# Shaping a nanobody against protein spackle

The nanobody covers a mostly helical patch of protein spackle. A methionine, a threonine and a tyrosine offer surfaces to pack against, while acidic side chains, amides and exposed backbone offer polar partners.

Target sequence: MKKFIFATIFALASCAAQPAMAGYDKDLCEWSMTADQTEVETQIEADIMNIVKRDRPEMKAEVQKQLKSGGVMQYNYVLYCDKNFNNKNIIAEVVGE

Starting nanobody: QVQLVESGGGLVQAGASLRLSCAASGSSSSIRILAMGWYRQAPGKQRELVAAILTESGRTNYADSVKGRFTISRDRAKNMVYLQMNSLKPEDTAVYYCNFRYVEDGLFQESWGQGTQVTVSS

Modelled complex:
Amino acid sequence: MKKFIFATIFALASCAAQPAMAGYDKDLCEWSMTADQTEVETQIEADIMNIVKRDRPEMKAEVQKQLKSGGVMQYNYVLYCDKNFNNKNIIAEVVGE
Amino acid sequence: QVQLVESGGGLVQAGASLRLSCAASGSSSSIRILAMGWYRQAPGKQRELVAAILTESGRTNYADSVKGRFTISRDRAKNMVYLQMNSLKPEDTAVYYCNFRYVEDGLFQESWGQGTQVTVSS
């Protein structure tokens, strides 16, 4: 059962662009801690880029550059396991502001 | 700065069993281990998840290729994770890596062991 596929059902589903919800969700948090690292990293990048598109689209290239050089796995907990996610500025964390 | 040391690898015949262990050391009292797991990498292949376990709840995730043959378990008090590997096949031949996902000093981190070789001969 791919529960996190269901977490993206409420968005336009495609294999290359399956947006998911950033922010605390018990099932997403548990998935992100136990799923294959490559699958988790793909989801993290997609969710960060969706936030960029929503909030700071002019930052797209800079955020992509930082994620490529620094990796994405360090954002696992803040995106899915931190109940204070709504008070976080993930874009600022990525670009070092 | 958790340091991970794997043990229990070796050369065995197909159908045999092995038990891998991974011990964490160097942790501070501020560490909270969220998940522990095993990955493997065969020559010429990408590293892949074998099994993972949530430290608090004990919920598990297994690669399809090992379901029913491998069992992950942990000892929360000792910060140890184990992989019981039964009915081993030549395709299980790989270096097996222990992985911990944890928070230390408010920051999420991963640690990887150096790996232990498992070789399964036909």
């Amino acid at each position: 059962m791919k529960k996190f596929i269901f977490a993206t059902i409420f968005a336009l589903a495609s294999c290359a662009a399956q947006p998911a919800m950033a922010g605390y969700d018990k099932d997403l948090c548990e998935w992100s801690m136990t799923a294959d690292q490559t699958e988790v990293e793909t989801q993290i990048e997609a969710d960060i880029m969706n936030i960029v598109k929503r909030d700071r689209p002019e930052m797209k290239a800079e955020v992509q550059k930082q994620l490529k050089s620094g990796g994405v796995m360090q954002y696992n907990y803040v995106l899915y396991c931190d109940k204070n996610f709504n008070n976080k500025n993930i874009i600022a964390e990525v670009v070092g502001e | 700065q958790v340091q991970l040391v794997e043990s229990g690898g070796g050369l065995v015949q197909a159908g045999a069993s092995l038990r891998l262990s991974c011990a964490a050391s160097g942790s501070s009292s501020s560490i909270r281990i969220l998940a522990m797991g095993w990955y493997r990498q065969a020559p010429g292949k990408q590293r892949e998840l074998v099994a993972a376990i949530l430290t608090e709840s004990g919920r598990t995730n297994y690669a399809d290729s090992v379901k029913g043959r491998f069992t992950i378990s942990r000892d929360r008090a000792k910060n140890m994770v184990y992989l019981q590997m039964n009915s081993l096949k030549p395709e299980d031949t790989a270096v097996y890596y222990c992985n911990f996902r944890y928070v230390e000093d408010g920051l999420f981190q991963e640690s990887w062991g150096q790996g232990t070789q498992v070789t399964v001969s036909s």

All structures and binding outcomes here are computed, and none is measured in the lab. Numbering runs sequentially along each chain rather than following an antibody scheme. Target residues are always marked as such, and all others belong to the binder.

At the start, the binder's CDR2 loop lies over target E30 and T34, CDR1 and CDR3 meet target M33 and Y77, and framework residues reach target A35, D36 and Q37. Each mutant is made from, and compared with, the working design, meaning the best one so far.

## CDR2 and the aromatic contact in CDR3

What does N61E+F108L do to the starting design?

Result: Predicted affinity falls sharply, and the starting design stays. N61 rests against target T34 and hydrogen-bonds to its backbone, while F108 contacts target M33, Q74, N76 and Y77. The mutant cannot be placed reliably, so its contacts are unknown. Losing either the amide or the broad ring could be responsible.

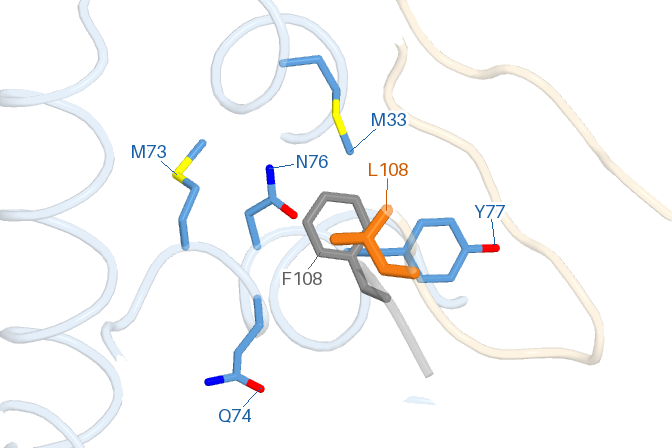
F108L beside target M33, Q74, N76 and Y77, with the old side chain in gray, the new one in orange and target residues in blue. Throughout, dashed lines are the polar contacts of just the one model drawn; the text goes by what most predictions agree on, which may be fewer bonds.

How does L54M+R59K fare?

Result: It scores above the start and becomes the working design. L54 touches target E30 and T34; M54 keeps both and also reaches target M33, plausibly because methionine is longer and more flexible. K59 preserves the salt bridge to target E30. Elsewhere, E110 loses its hydrogen bond to target Q37. Neither mutation can be credited alone.

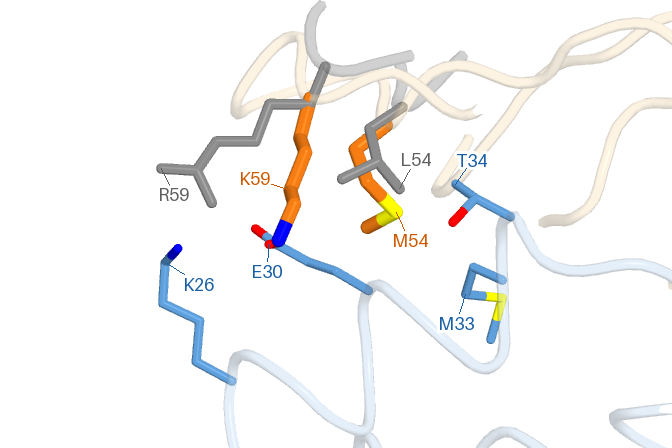
L54M+R59K with target K26, E30, M33 and T34.

What happens with I53N+N61L?

Result: The mutant scores far below the working design and is dropped. I53 only grazes target T34, whereas N61 bonds to that residue's backbone. No dependable complex emerges. Leucine's side chain cannot make that bond, and a polar residue at 53 might unsettle the loop.

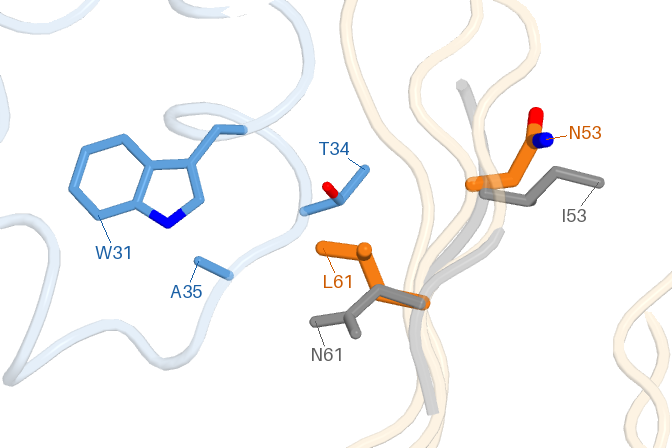
I53N+N61L, overlaid on the working design's pose, near target W31, T34 and A35.

Where does A52G+F108L land?

Result: Far below the working design, which is kept. Glycine removes the methyl group that A52 sets against target T34, and leucine replaces the ring lying against target M33 and Y77. Both may leave gaps, though the predicted arrangement is too uncertain to show this.

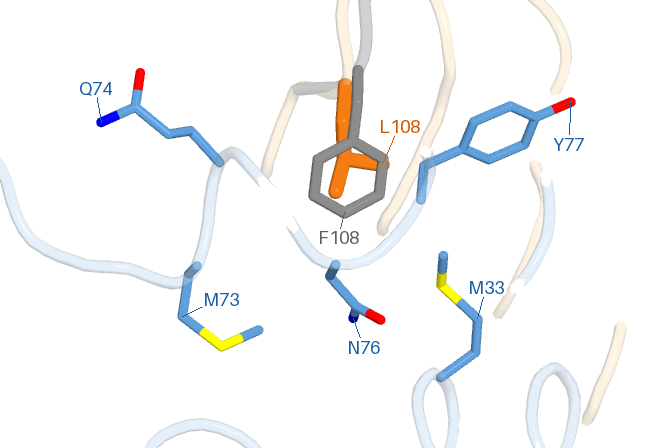
F108L among target M33, M73, Q74, N76 and Y77.

And A52I+F108Y, at the same positions?

Result: By the model, binding is much less likely, so neither mutation is retained. Branched isoleucine may crowd target T34 where alanine fits, while tyrosine keeps the ring at 108 and adds a hydroxyl. Without a trustworthy structure, crowding remains an inference.

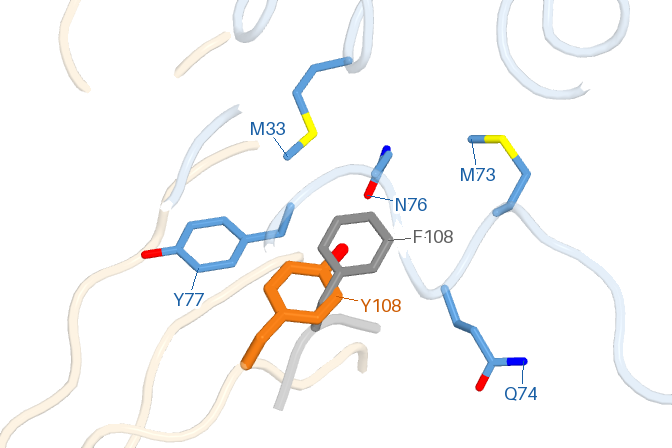
F108Y beside target M33, Q74, N76 and Y77.

## Around target M33 and E30

What is the effect of R101Y+F108Y?

Result: Predicted affinity drops steeply, leaving the working design unchanged. R101 in CDR3 lies against target M33 and hydrogen-bonds to its backbone, and F108 touches the same methionine. The mutant has no clear placement. A rigid ring at 101 may be unable to follow arginine's path, but the two mutations are not separated here.

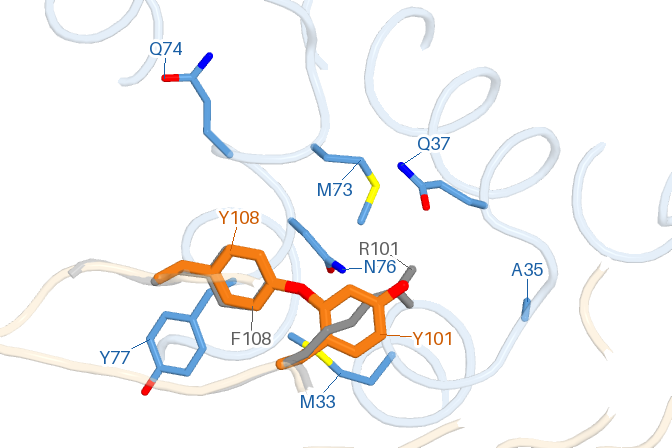
R101Y+F108Y, overlaid on the working design's pose, with target M33, Q37, N76 and Y77.

How does A52S+M54Y+R101L compare?

Result: It scores far lower and is set aside. A52 meets target T34, M54 spans target E30, M33 and T34, and R101 holds target M33. The new contacts are unresolved. Added bulk in CDR2 and the loss of a polar tip at 101 could each disturb this short stretch of helix.

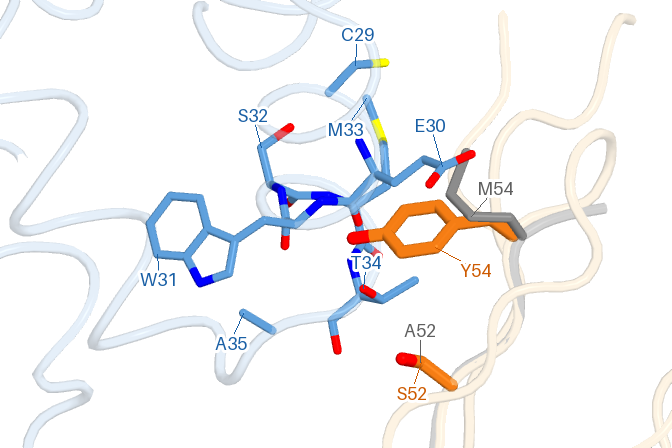
A52S and M54Y, superimposed on the earlier pose, beside target E30, M33 and T34.

What comes of A35R+S57I+E110P?

Result: A large fall in predicted affinity, and nothing is carried forward. In the working design, binder A35 touches target M33, S57 hydrogen-bonds to target E30, and E110 brushes target Q37 and M73. The model finds no convincing fit for the mutant. Arginine may be too large, isoleucine lacks serine's hydroxyl, and proline may distort the backbone.

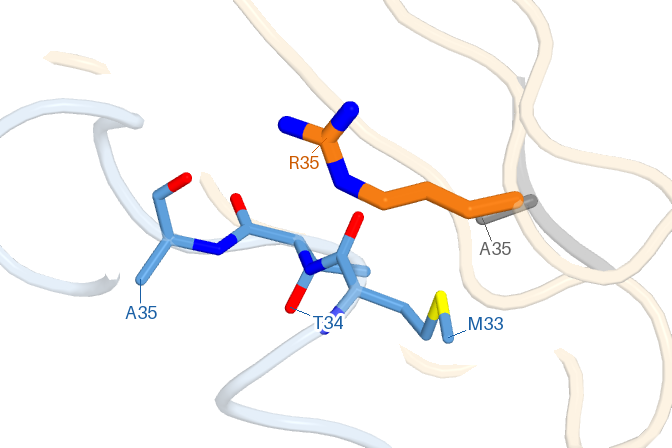
Binder A35R, overlaid on the earlier pose, facing target M33, T34 and A35.

Does M54Y+R101V change the prediction?

Result: Yes, the model rates it much less likely to bind, and it is discarded. Both original side chains are flexible and touch target M33. Tyrosine is bulkier than methionine, and valine is short and nonpolar. Either could spoil the fit, but no reliable complex shows how.

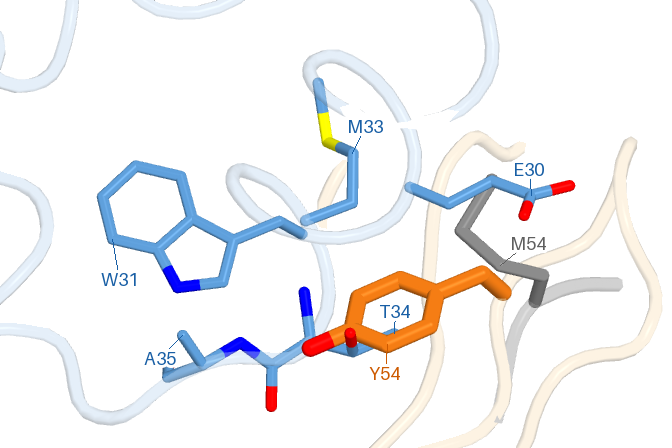
M54Y, superimposed on the earlier pose, near target E30, M33 and T34.

What about S57N+R101P?

Result: It scores far below the working design, which stands. S57 and R101 hydrogen-bond to target E30 and the backbone of target M33, respectively, and the mutant's contacts cannot be assigned. Proline cannot donate a hydrogen bond and may bend CDR3, while asparagine can donate but has a different reach from serine.

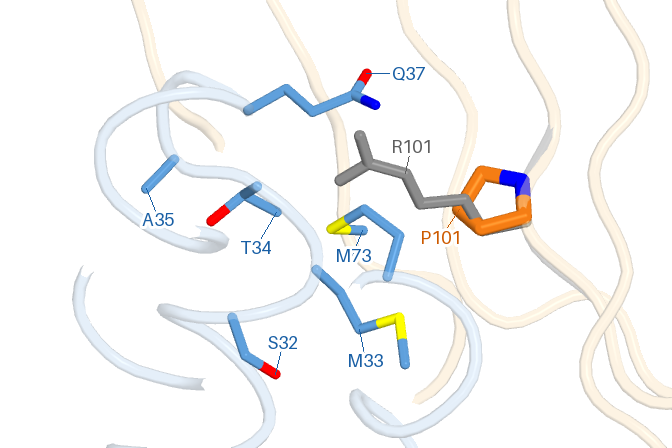
R101P, overlaid on the earlier pose, with target S32, M33, Q37 and M73.

How does the model judge N61K+F108L?

Result: Predicted affinity is far lower, and the pair is rejected. The mutations replace the amide bonded to target T34 and the ring against target Y77, and the binder's position becomes uncertain. Acidic, nonpolar and basic replacements for N61 have now all appeared in poor mutants. This suggests that asparagine suits the site, although each came with another mutation.

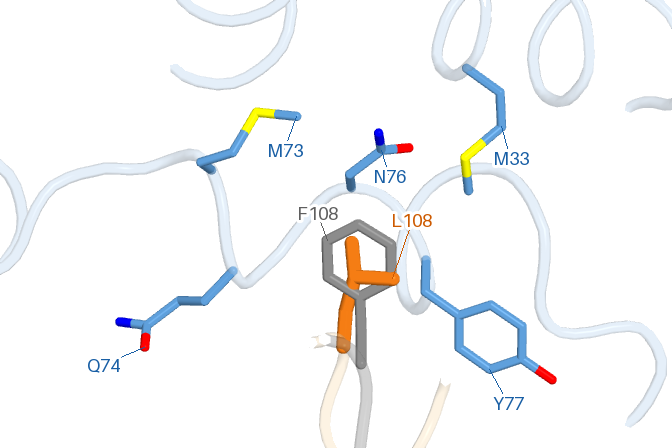
F108L with target M33, Q74, N76 and Y77.

What follows from S57R+R101F?

Result: Binding becomes much less likely, by the model, so the working design holds. Arginine at 57 could in principle pair with target E30, but it is much longer than the serine bonded there. Phenylalanine at 101 cannot reproduce the hydrogen bond to target M33. With no settled structure, either explanation is tentative.

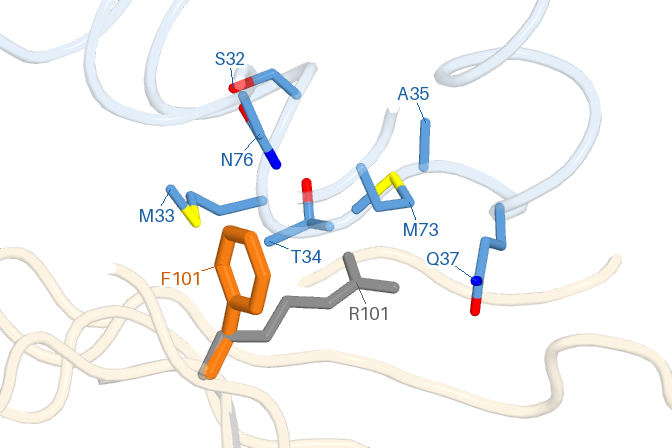
R101F, superimposed on the earlier pose, near target S32, M33, Q37 and M73.

## CDR3 near target Y77, and the small residues of CDR2

How does F108Y+E110Q turn out?

Result: Predicted affinity rises, and both mutations join the working design. Y108 keeps the ring's contacts with target M33, Q74, N76 and Y77 and adds a hydrogen bond to target N76. Q110, like E110, only skims target Q37 and M73, and R101 loses its bond to the backbone of target M33. The new bond may help, as may removing a negative charge near an acidic target.

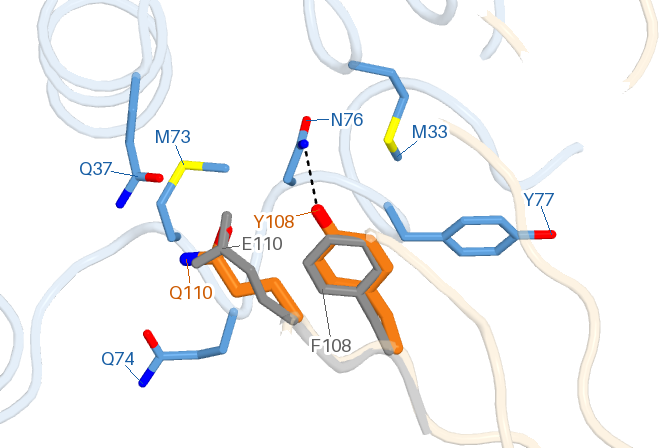
F108Y+E110Q with target M33, Q37, M73, N76 and Y77.

What does S57D+V103I+G106R do?

Result: It scores far below the new working design and is not kept. Beforehand, S57 bonds to target E30, V103 leans on target Y77, and G106 has no lasting target contact. Afterwards, no placement is dependable. Aspartate might repel target E30, or replacing glycine might reshape CDR3, but the cause is not isolated.

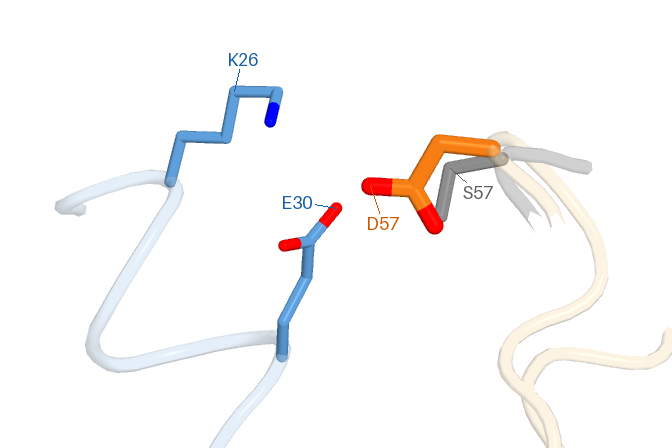
S57D, overlaid on the earlier pose, beside target K26 and E30.

Where does S28T+V103I+Y108F stand?

Result: It scores above the working design and replaces it. I103 meets target Y77 as valine does, with a little more nonpolar surface to offer. F108 gives up the hydrogen bond to target N76 but keeps the packing, and R101 regains its bond to the backbone of target M33. Position 28 has no consistent target contact either way, so contacts explain no role for S28T. Better packing or the restored bond may contribute.

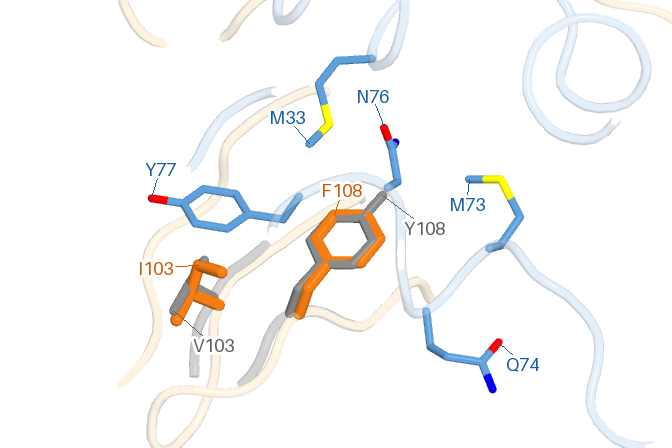
V103I and Y108F near target M33, Q74, N76 and Y77.

What is the outcome of A52S+F108Y?

Result: Predicted affinity falls a long way, and the working design remains. S52 still touches target T34 and adds a hydrogen bond to its backbone. Y108 bonds to target N76 but loses contact with target Q74. Elsewhere, the bonds from R32 to target Y77 and from S57 to target E30 disappear, as does N61's packing against target T34. Since Y108 is tolerated in an earlier working design, serine may be shifting the interface, though it is not tested alone.

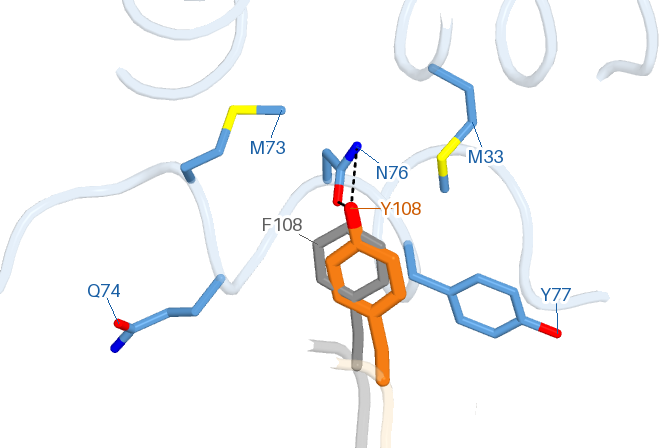
F108Y among target M33, M73, Q74, N76 and Y77.

How does S57D+R101K compare?

Result: It scores about level with the working design and is not adopted. D57 trades the hydrogen bond to target E30 for a salt bridge with target K26, while sitting near the like charge of target E30. K101 keeps the packing against target M33 and a hydrogen bond to target Q37, but loses arginine's bonds to the backbone of target S32 and M33. W112 gains contact with target Q37, and Y39 loses its bonds to the backbone of target A35 and Q37. The gains and losses may cancel.

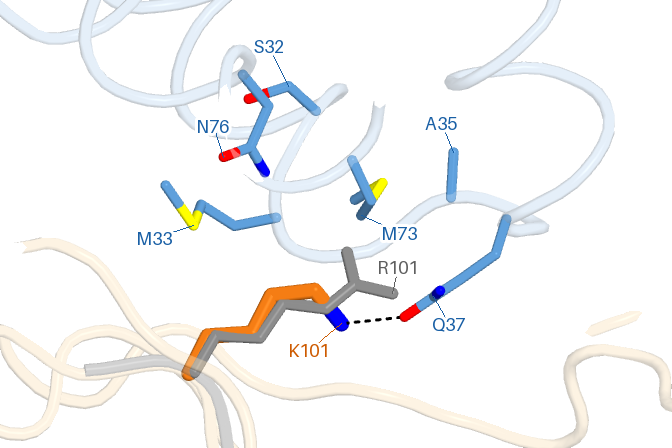
R101K with target S32, M33, A35 and Q37.

## The whole interface

The best design carries S28T+L54M+R59K+V103I+E110Q. It scores far above the start, and its interface is predicted with confidence.

Final sequence: QVQLVESGGGLVQAGASLRLSCAASGSTSSIRILAMGWYRQAPGKQRELVAAIMTESGKTNYADSVKGRFTISRDRAKNMVYLQMNSLKPEDTAVYYCNFRYIEDGLFQQSWGQGTQVTVSS

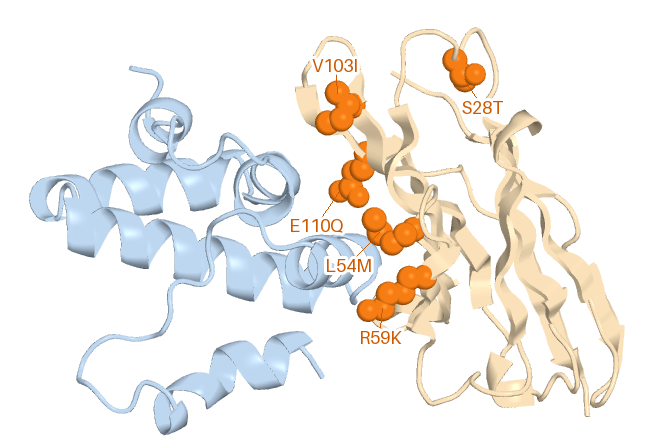
The final complex, with the target in pale blue, the binder in pale orange and side chains that differ from the start as orange spheres.

The predictions favor nonpolar cover for target M33 and Y77, supplied by binder L34, A35, M54, I103 and F108. Flexible methionine suits 54, a branched aliphatic residue suits 103, and an aromatic ring suits 108, where the hydroxyl is optional. Against target T34, they favor a small alanine at 52 and asparagine at 61.

Around this core, they favor polar partners: S57 and a positive charge at 59 for target E30, R32 for target Y77, and Y39 and Q110 for target Q37, with L49 covering target A35 and D36. Position 101 appears to want a long, positive side chain. Arginine reaches the target backbone, and lysine holds level when paired with S57D.

The predictions disfavor mutants that replace A52 or N61, put leucine at 108 or tyrosine at 54, or place an uncharged residue at 101, although all this evidence comes from combined mutations. They also caution against gaining a hydrogen bond at the expense of contacts elsewhere in the interface.